# Editing a minibinder against the thioesterase YbgC

The target is the bacterial acyl-CoA thioester hydrolase YbgC: MTINIDFDFDISKISFDTILRVRYAETDNMGVVYYGNYFTWFEVARTDVLRQLGYPYSLLEKDGVLLPVVEASARYMAPFRYDEEVLIKSKITEFNEIKIVFNYDAYRLSDMKLCTCGRTRHAFIGPDGRVLKNDPGGKVKALADLLKRYQSKASEN

The starting minibinder: MKRFNLYLKVGDKLFYLEEIDENELKRFLSKGPYTRRLTPDLKTGYVREAFEFELDGEKYVAARIFKQ

Structure prediction before any mutation:
């Protein structure tokens, strides 16, 4: 499967934090966050991971790398309500030349209760809508190298 | 309003029960934990949305197909 992207460390040990506050418009007539809005939260968290690595999604797109969702899932164990703060801990759990997978753990910040877990799987797609073959231009590898650099910097502290 | 096909899940098999609307689904989902999965078909643009949940010890799937 992986031919050009290898990690000598467990990439799932690296966690990225995103904090957001539940908006009234995100809740439904049952007083809780509508299930459809959680994937928007995961998108915010995922783009924040890429930004923290130094390769924001907008720049990836400009460089010809699209990350469409191939599969998304979430387990909802407890609801969030208006004006609660949410801590999303995001991890990259799989990463090779053809796919990247994110996991998201969403906690209620006030008591650190784990309320929702999510996962998204993405393919690396070019602007023509086709799977990127052999990482043309080295942009996927550049992202992987940024993850390696991020891990090295975190280990120094 | 979103409409879902409701199934009883027995092992790996699904047995169709009825069509439900989103308000009824949300009432079911409010009773405990549930899983939501989206599976896009990149060739057609259709997306399968499926919820898995449990009521009174029985497992259910509520699913629909929509286009992005």

Every structure and change in binding described here is predicted, and none is measured.

## The pairing strand and neighboring helix

Binder Y34 packs against target Y35 and Y76 and pairs its backbone with Y76. Where does Y34W land relative to the template, the best design so far? Far below it, as predicted. No reliable pose emerges, perhaps because the larger ring crowds the target's tyrosines.

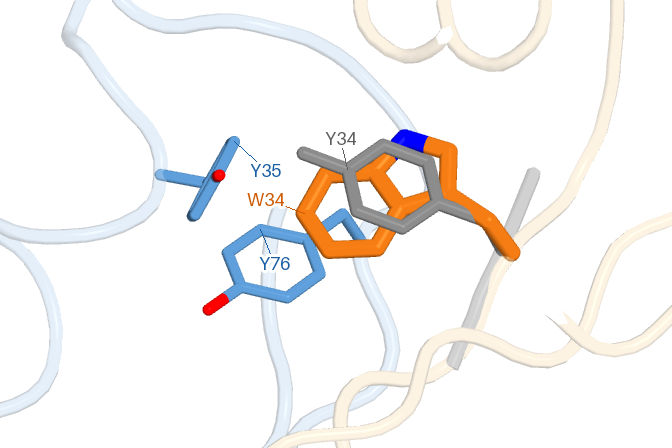
Y34W overlaid on the template's pose near target Y35 and Y76, with the old side chain gray, the new one orange and the target blue. These views use one predicted model apiece and draw its polar contacts as dashes; the text counts only contacts that most of the models share.

Binder K2 hydrogen-bonds to target Y34, K26 forms a salt bridge with target D28 and touches M30 and Y34, and R36 lies against target Y35, F39 and Y76. Can K2R, K26F and R36K together be considered beneficial? No, they are predicted to be very detrimental. The binder's placement becomes uncertain, and no single edit can be blamed.

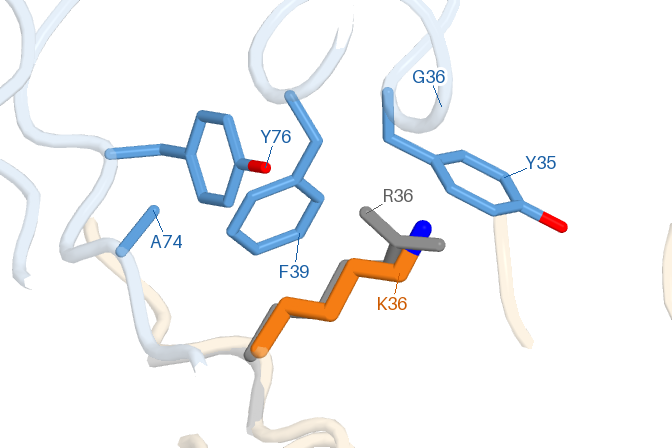
R36K with target Y35, F39 and Y76.

Binder L29 rests on target Y35, E49 grazes it, and R37 forms a salt bridge with target E71. Would a variant with L29M, R37K and E49F be preferred? No, the template is expected to bind far better. Lysine keeps the charge, but without a dependable pose the cause stays open.

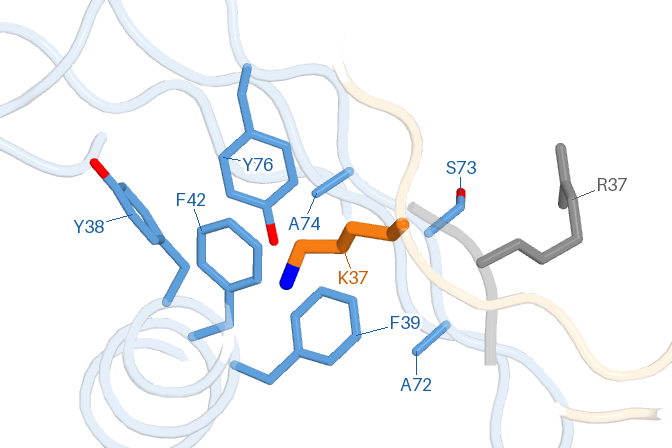
R37K overlaid on the template's pose near target A72, S73 and A74.

Are P33L, R36K and E49P likely to be harmful, given that P33 touches target M77, R36 meets the target's aromatic rings and E49 skims target Y35? Yes, the predicted harm is large, and docking is unresolved. Proline at 49 may disrupt its strand, though the other edits could also be responsible.

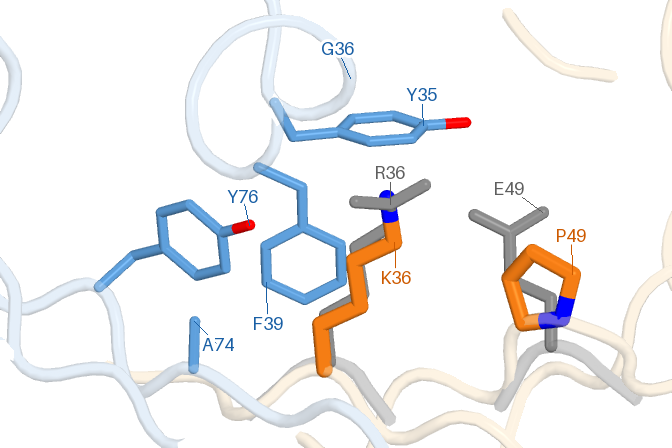
R36K and E49P overlaid on the template's pose near target Y35, F39 and Y76.

Binder L25 has no steady contact, L38 packs against target F39 and pairs with A72, and E49 brushes target Y35. Where does the variant with L25E, L38N and E49F fall? Far below the template in the prediction, with no credible pose. Swapping leucines for polar residues may weaken both the fold and the interface.

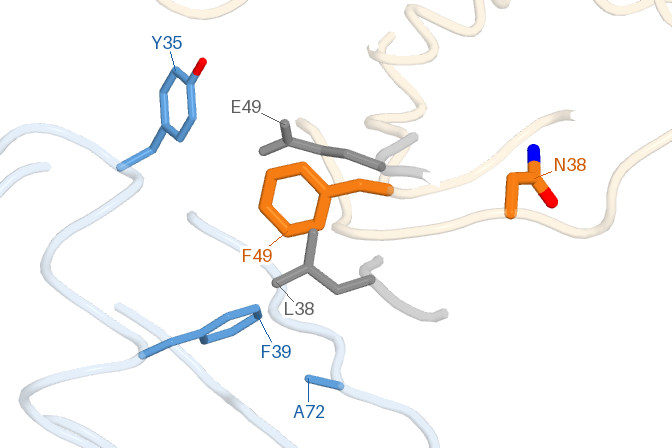
L38N and E49F overlaid on the template's pose near target Y35, F39 and A72.

Binder E22 hydrogen-bonds to target Y34 and Y35, while L29 and R36 both lean on that Y35. Do E22L, L29Y and R36K help? No, they are computed to hurt greatly, leaving the complex ill-defined. Leucine cannot make glutamate's hydrogen bonds, which may be part of the cost.

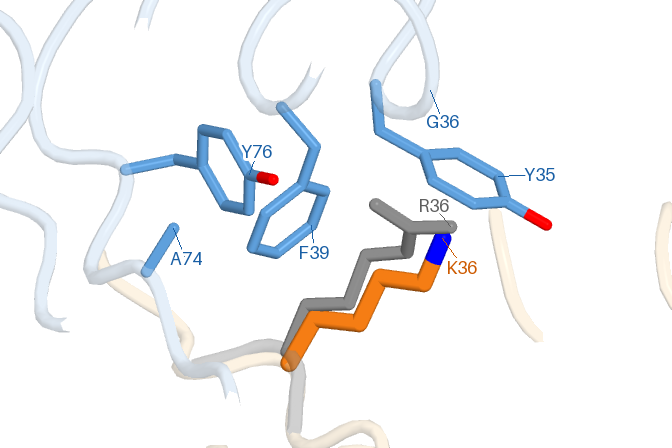
R36K beside target Y35, F39 and Y76.

## Along the strand and its flanking loops

Binder T35 hydrogen-bonds to target R75. Would T35S be preferred over the template? No, neither is predicted to bind better, so the template stays. Serine only brushes target A74 and R75, suggesting that the hydrogen bond contributes little.

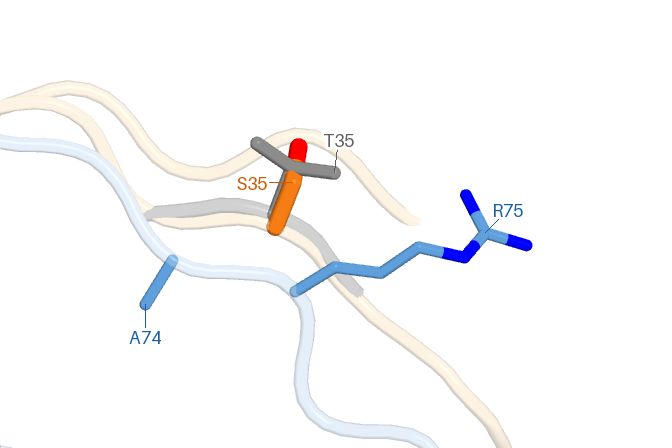
T35S with target A74 and R75.

Binder P33 sits in a loop against target M77. Is P33L alone likely to harm binding? Yes, the model predicts severe harm and cannot place the binder convincingly. A bulky, greasy side chain may suit this spot near target R75 poorly.

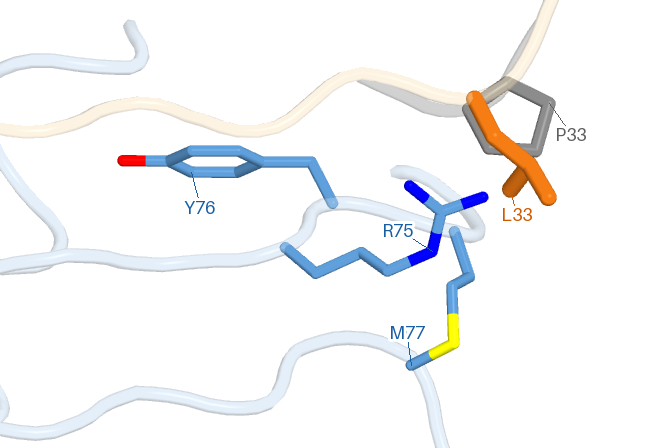
P33L overlaid on the template's pose near target R75, Y76 and M77.

Binder L42, also in a loop, covers target P68 and V70. Where does L42W land? On par with the template by prediction, and it is not kept. Tryptophan only skims target P68 and G129, so its extra bulk seems to find no pocket.

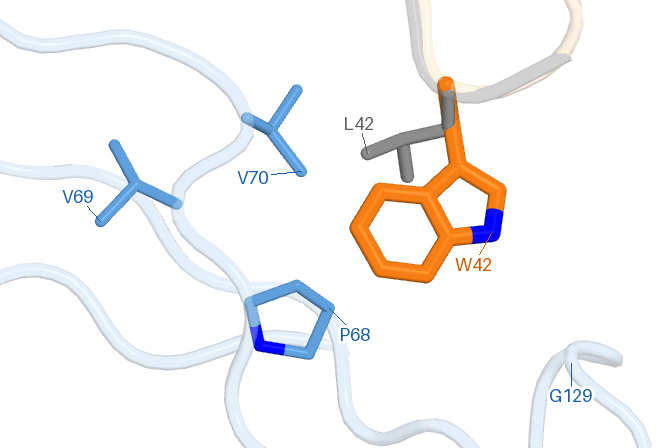
L42W with target P68, V70 and G129.

Binder F51 packs against target Y35. Can F51W be regarded as beneficial? No, it is predicted to be strongly detrimental. No trustworthy arrangement appears, possibly because the shared space around that tyrosine cannot take a larger ring.

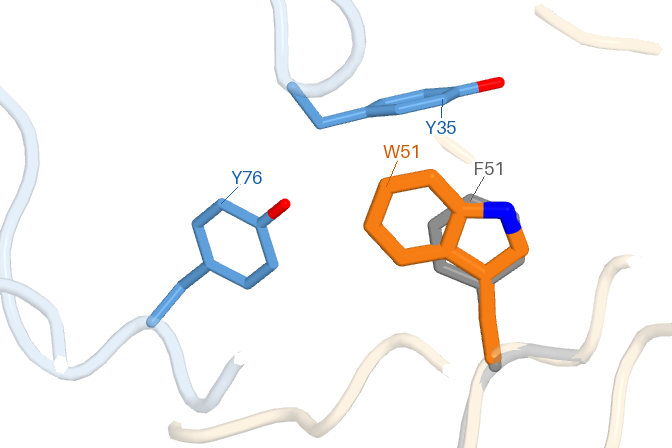
F51W overlaid on the template's pose near target Y35 and Y76.

Binder P33 touches target M77, R37 pairs its charge with target E71, and P40 rests on target V70. Would P33G, R37Q and P40G improve on the template? No, the template is expected to bind better. G40 gains a backbone hydrogen bond to target V70, but G33 leaves M77 and Q37 trades the salt bridge for a hydrogen bond. Binder K26 also loses its salt bridge. These losses, with the flexibility of glycine, may outweigh the gain.

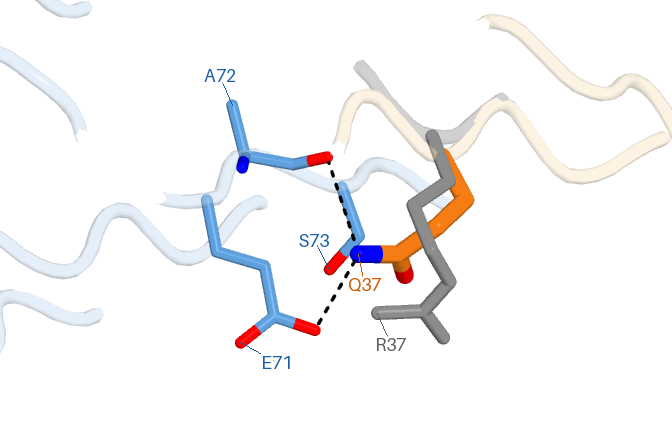
R37Q with target E71, A72 and S73.

## Around the target's tyrosines

Is E22M likely to be harmful, replacing the helix glutamate that hydrogen-bonds to target Y34 and Y35? Yes, binding is predicted to weaken, and the pose is doubtful. Methionine has no carboxylate, so those bonds plausibly help anchor the helix.

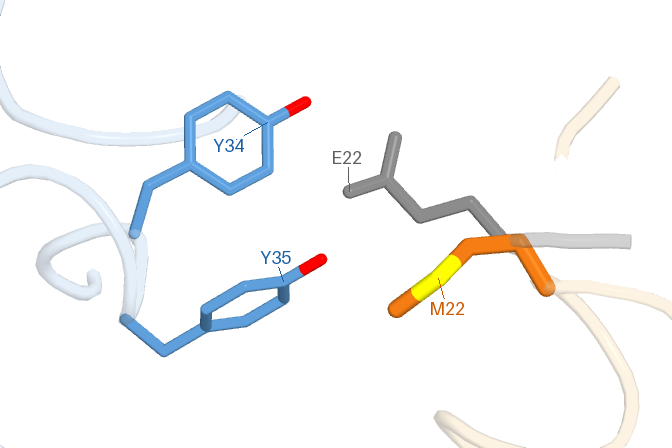
E22M with target Y34 and Y35.

Binder K26 reaches target D28, M30 and Y34, while L29 and R36 press on target Y35. Where does the variant with K26F, L29E and R36M land? Far below the template, as computed, with no settled pose. A charge replacing leucine against an aromatic ring could be costly, but that edit is not isolated.

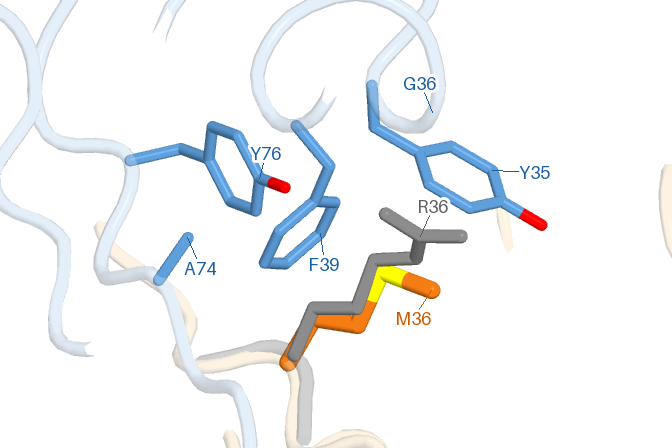
R36M with target Y35, F39 and Y76.

Binder K2 bonds to target Y34, L42 lies on target P68 and V70, and F51 meets target Y35. Are K2A, L42P and F51M beneficial? No, the predicted loss is large and the docking unreliable. Both ends of the interface change at once, which obscures the cause.

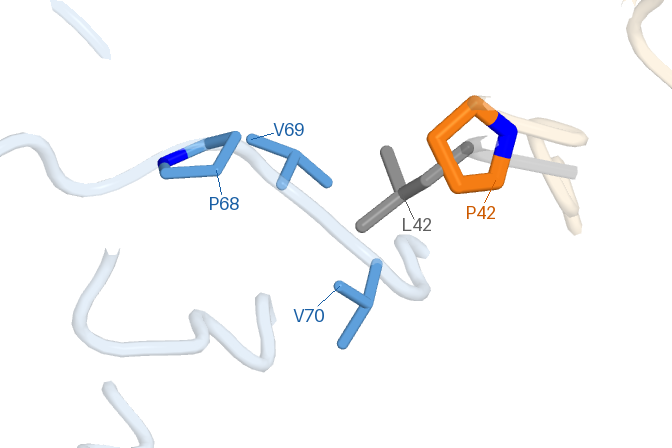
L42P with target P68, V69 and V70.

Binder E49 makes only glancing contact with target Y35. Would E49R be preferred? No, the template is predicted to bind far better, and the variant finds no clear placement. So faint a contact does not explain this, though the charge reversal might disturb the binder itself.

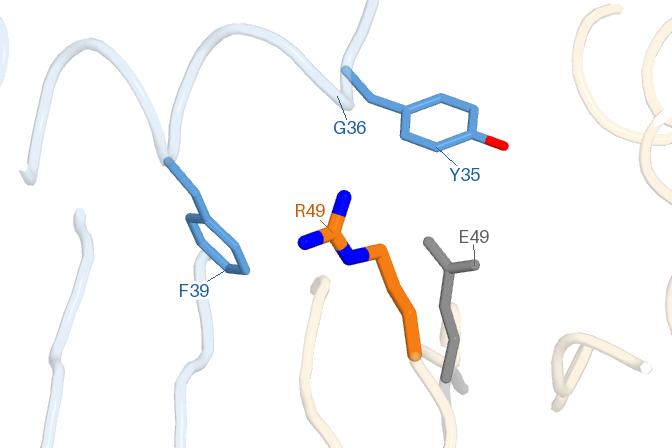
E49R overlaid on the template's pose near target Y35, G36 and F39.

## Facing the target's strand

Binder P40 lies against target V70. Is P40I likely to be harmful? No, it is predicted to be highly beneficial and becomes the template. I40 packs against target V69 and V70 and makes a backbone hydrogen bond to V70. Binder L38 gains packing with target A72 and L42 with target I125, while R37 leaves target S73. Proline lacks the amide hydrogen needed to extend the strand pairing. Glycine also made that bond, but isoleucine adds nonpolar bulk and favors strands, which probably matters too.

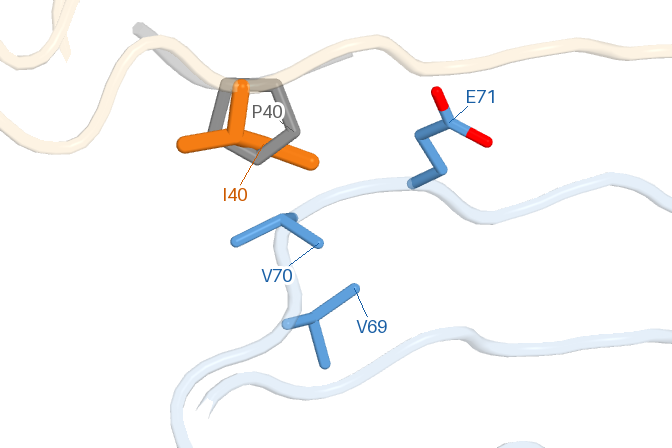
P40I with target V69, V70 and E71.

Binder P33 touches target M77, R36 lies against target Y35, F39 and Y76, and T39 grazes target V70. Where does the variant with P33E, R36Q and T39I land relative to the P40I template? Above it in the prediction, so all three edits are kept. E33 forms a salt bridge with target R75 and still touches M77. Q36 gives up the aromatic packing but hydrogen-bonds to target Y76 and keeps its backbone pairing with A74. I39 still only grazes target V70. Binder R37 regains target S73, while K26 loses its salt bridge and T35 its hydrogen bond. The new polar contacts may explain the gain, but no edit can be credited alone.

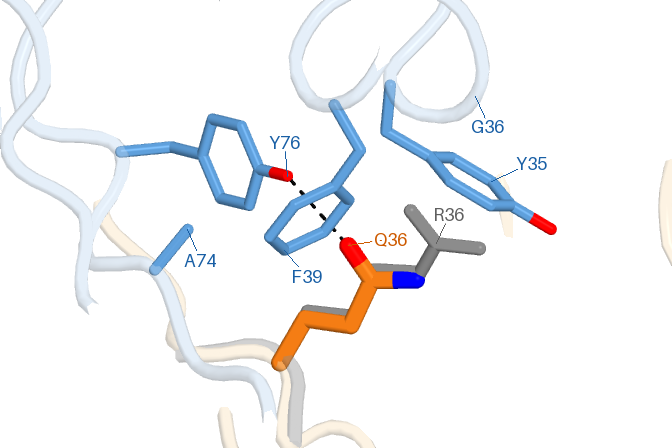
R36Q with target Y35, F39, A74 and Y76.

## What the predictions favor on YbgC

The best design carries P33E, R36Q, T39I and P40I, and is predicted to bind far better than the start, with a confidently modelled interface: MKRFNLYLKVGDKLFYLEEIDENELKRFLSKGEYTQRLIIDLKTGYVREAFEFELDGEKYVAARIFKQ

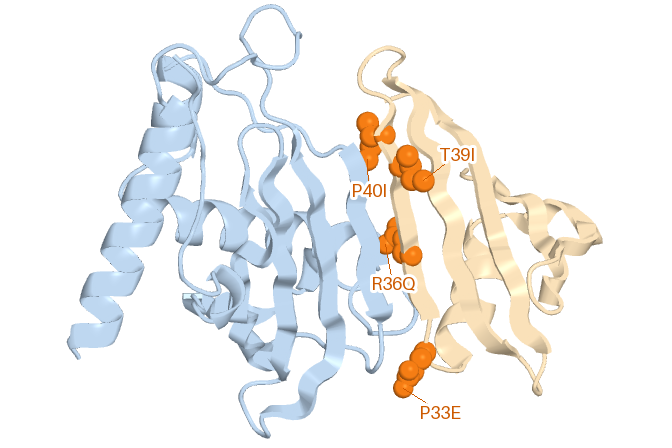
The final complex, with the target pale blue, the binder pale orange and the changed side chains as orange spheres.

The predictions favor a binder strand whose positions 34, 36, 38 and 40 pair with the backbones of target Y76, A74, A72 and V70. The clearest gain comes from a branched, nonpolar residue in place of proline at 40. Binder L38 and L42 supply further nonpolar packing.

Binder Y34, L29 and F51 surround target Y35, and E22 hydrogen-bonds to target Y34 and Y35. Along the strand, the best design matches charges, with E33 against target R75 and R37 against target E71, and places a polar Q36 by target Y76, though these are never tested singly.

Serine at 35 and tryptophan at 42 are tolerated without gain. The predictions argue against tryptophan at 34 or 51, leucine at 33, methionine at 22 and arginine at 49.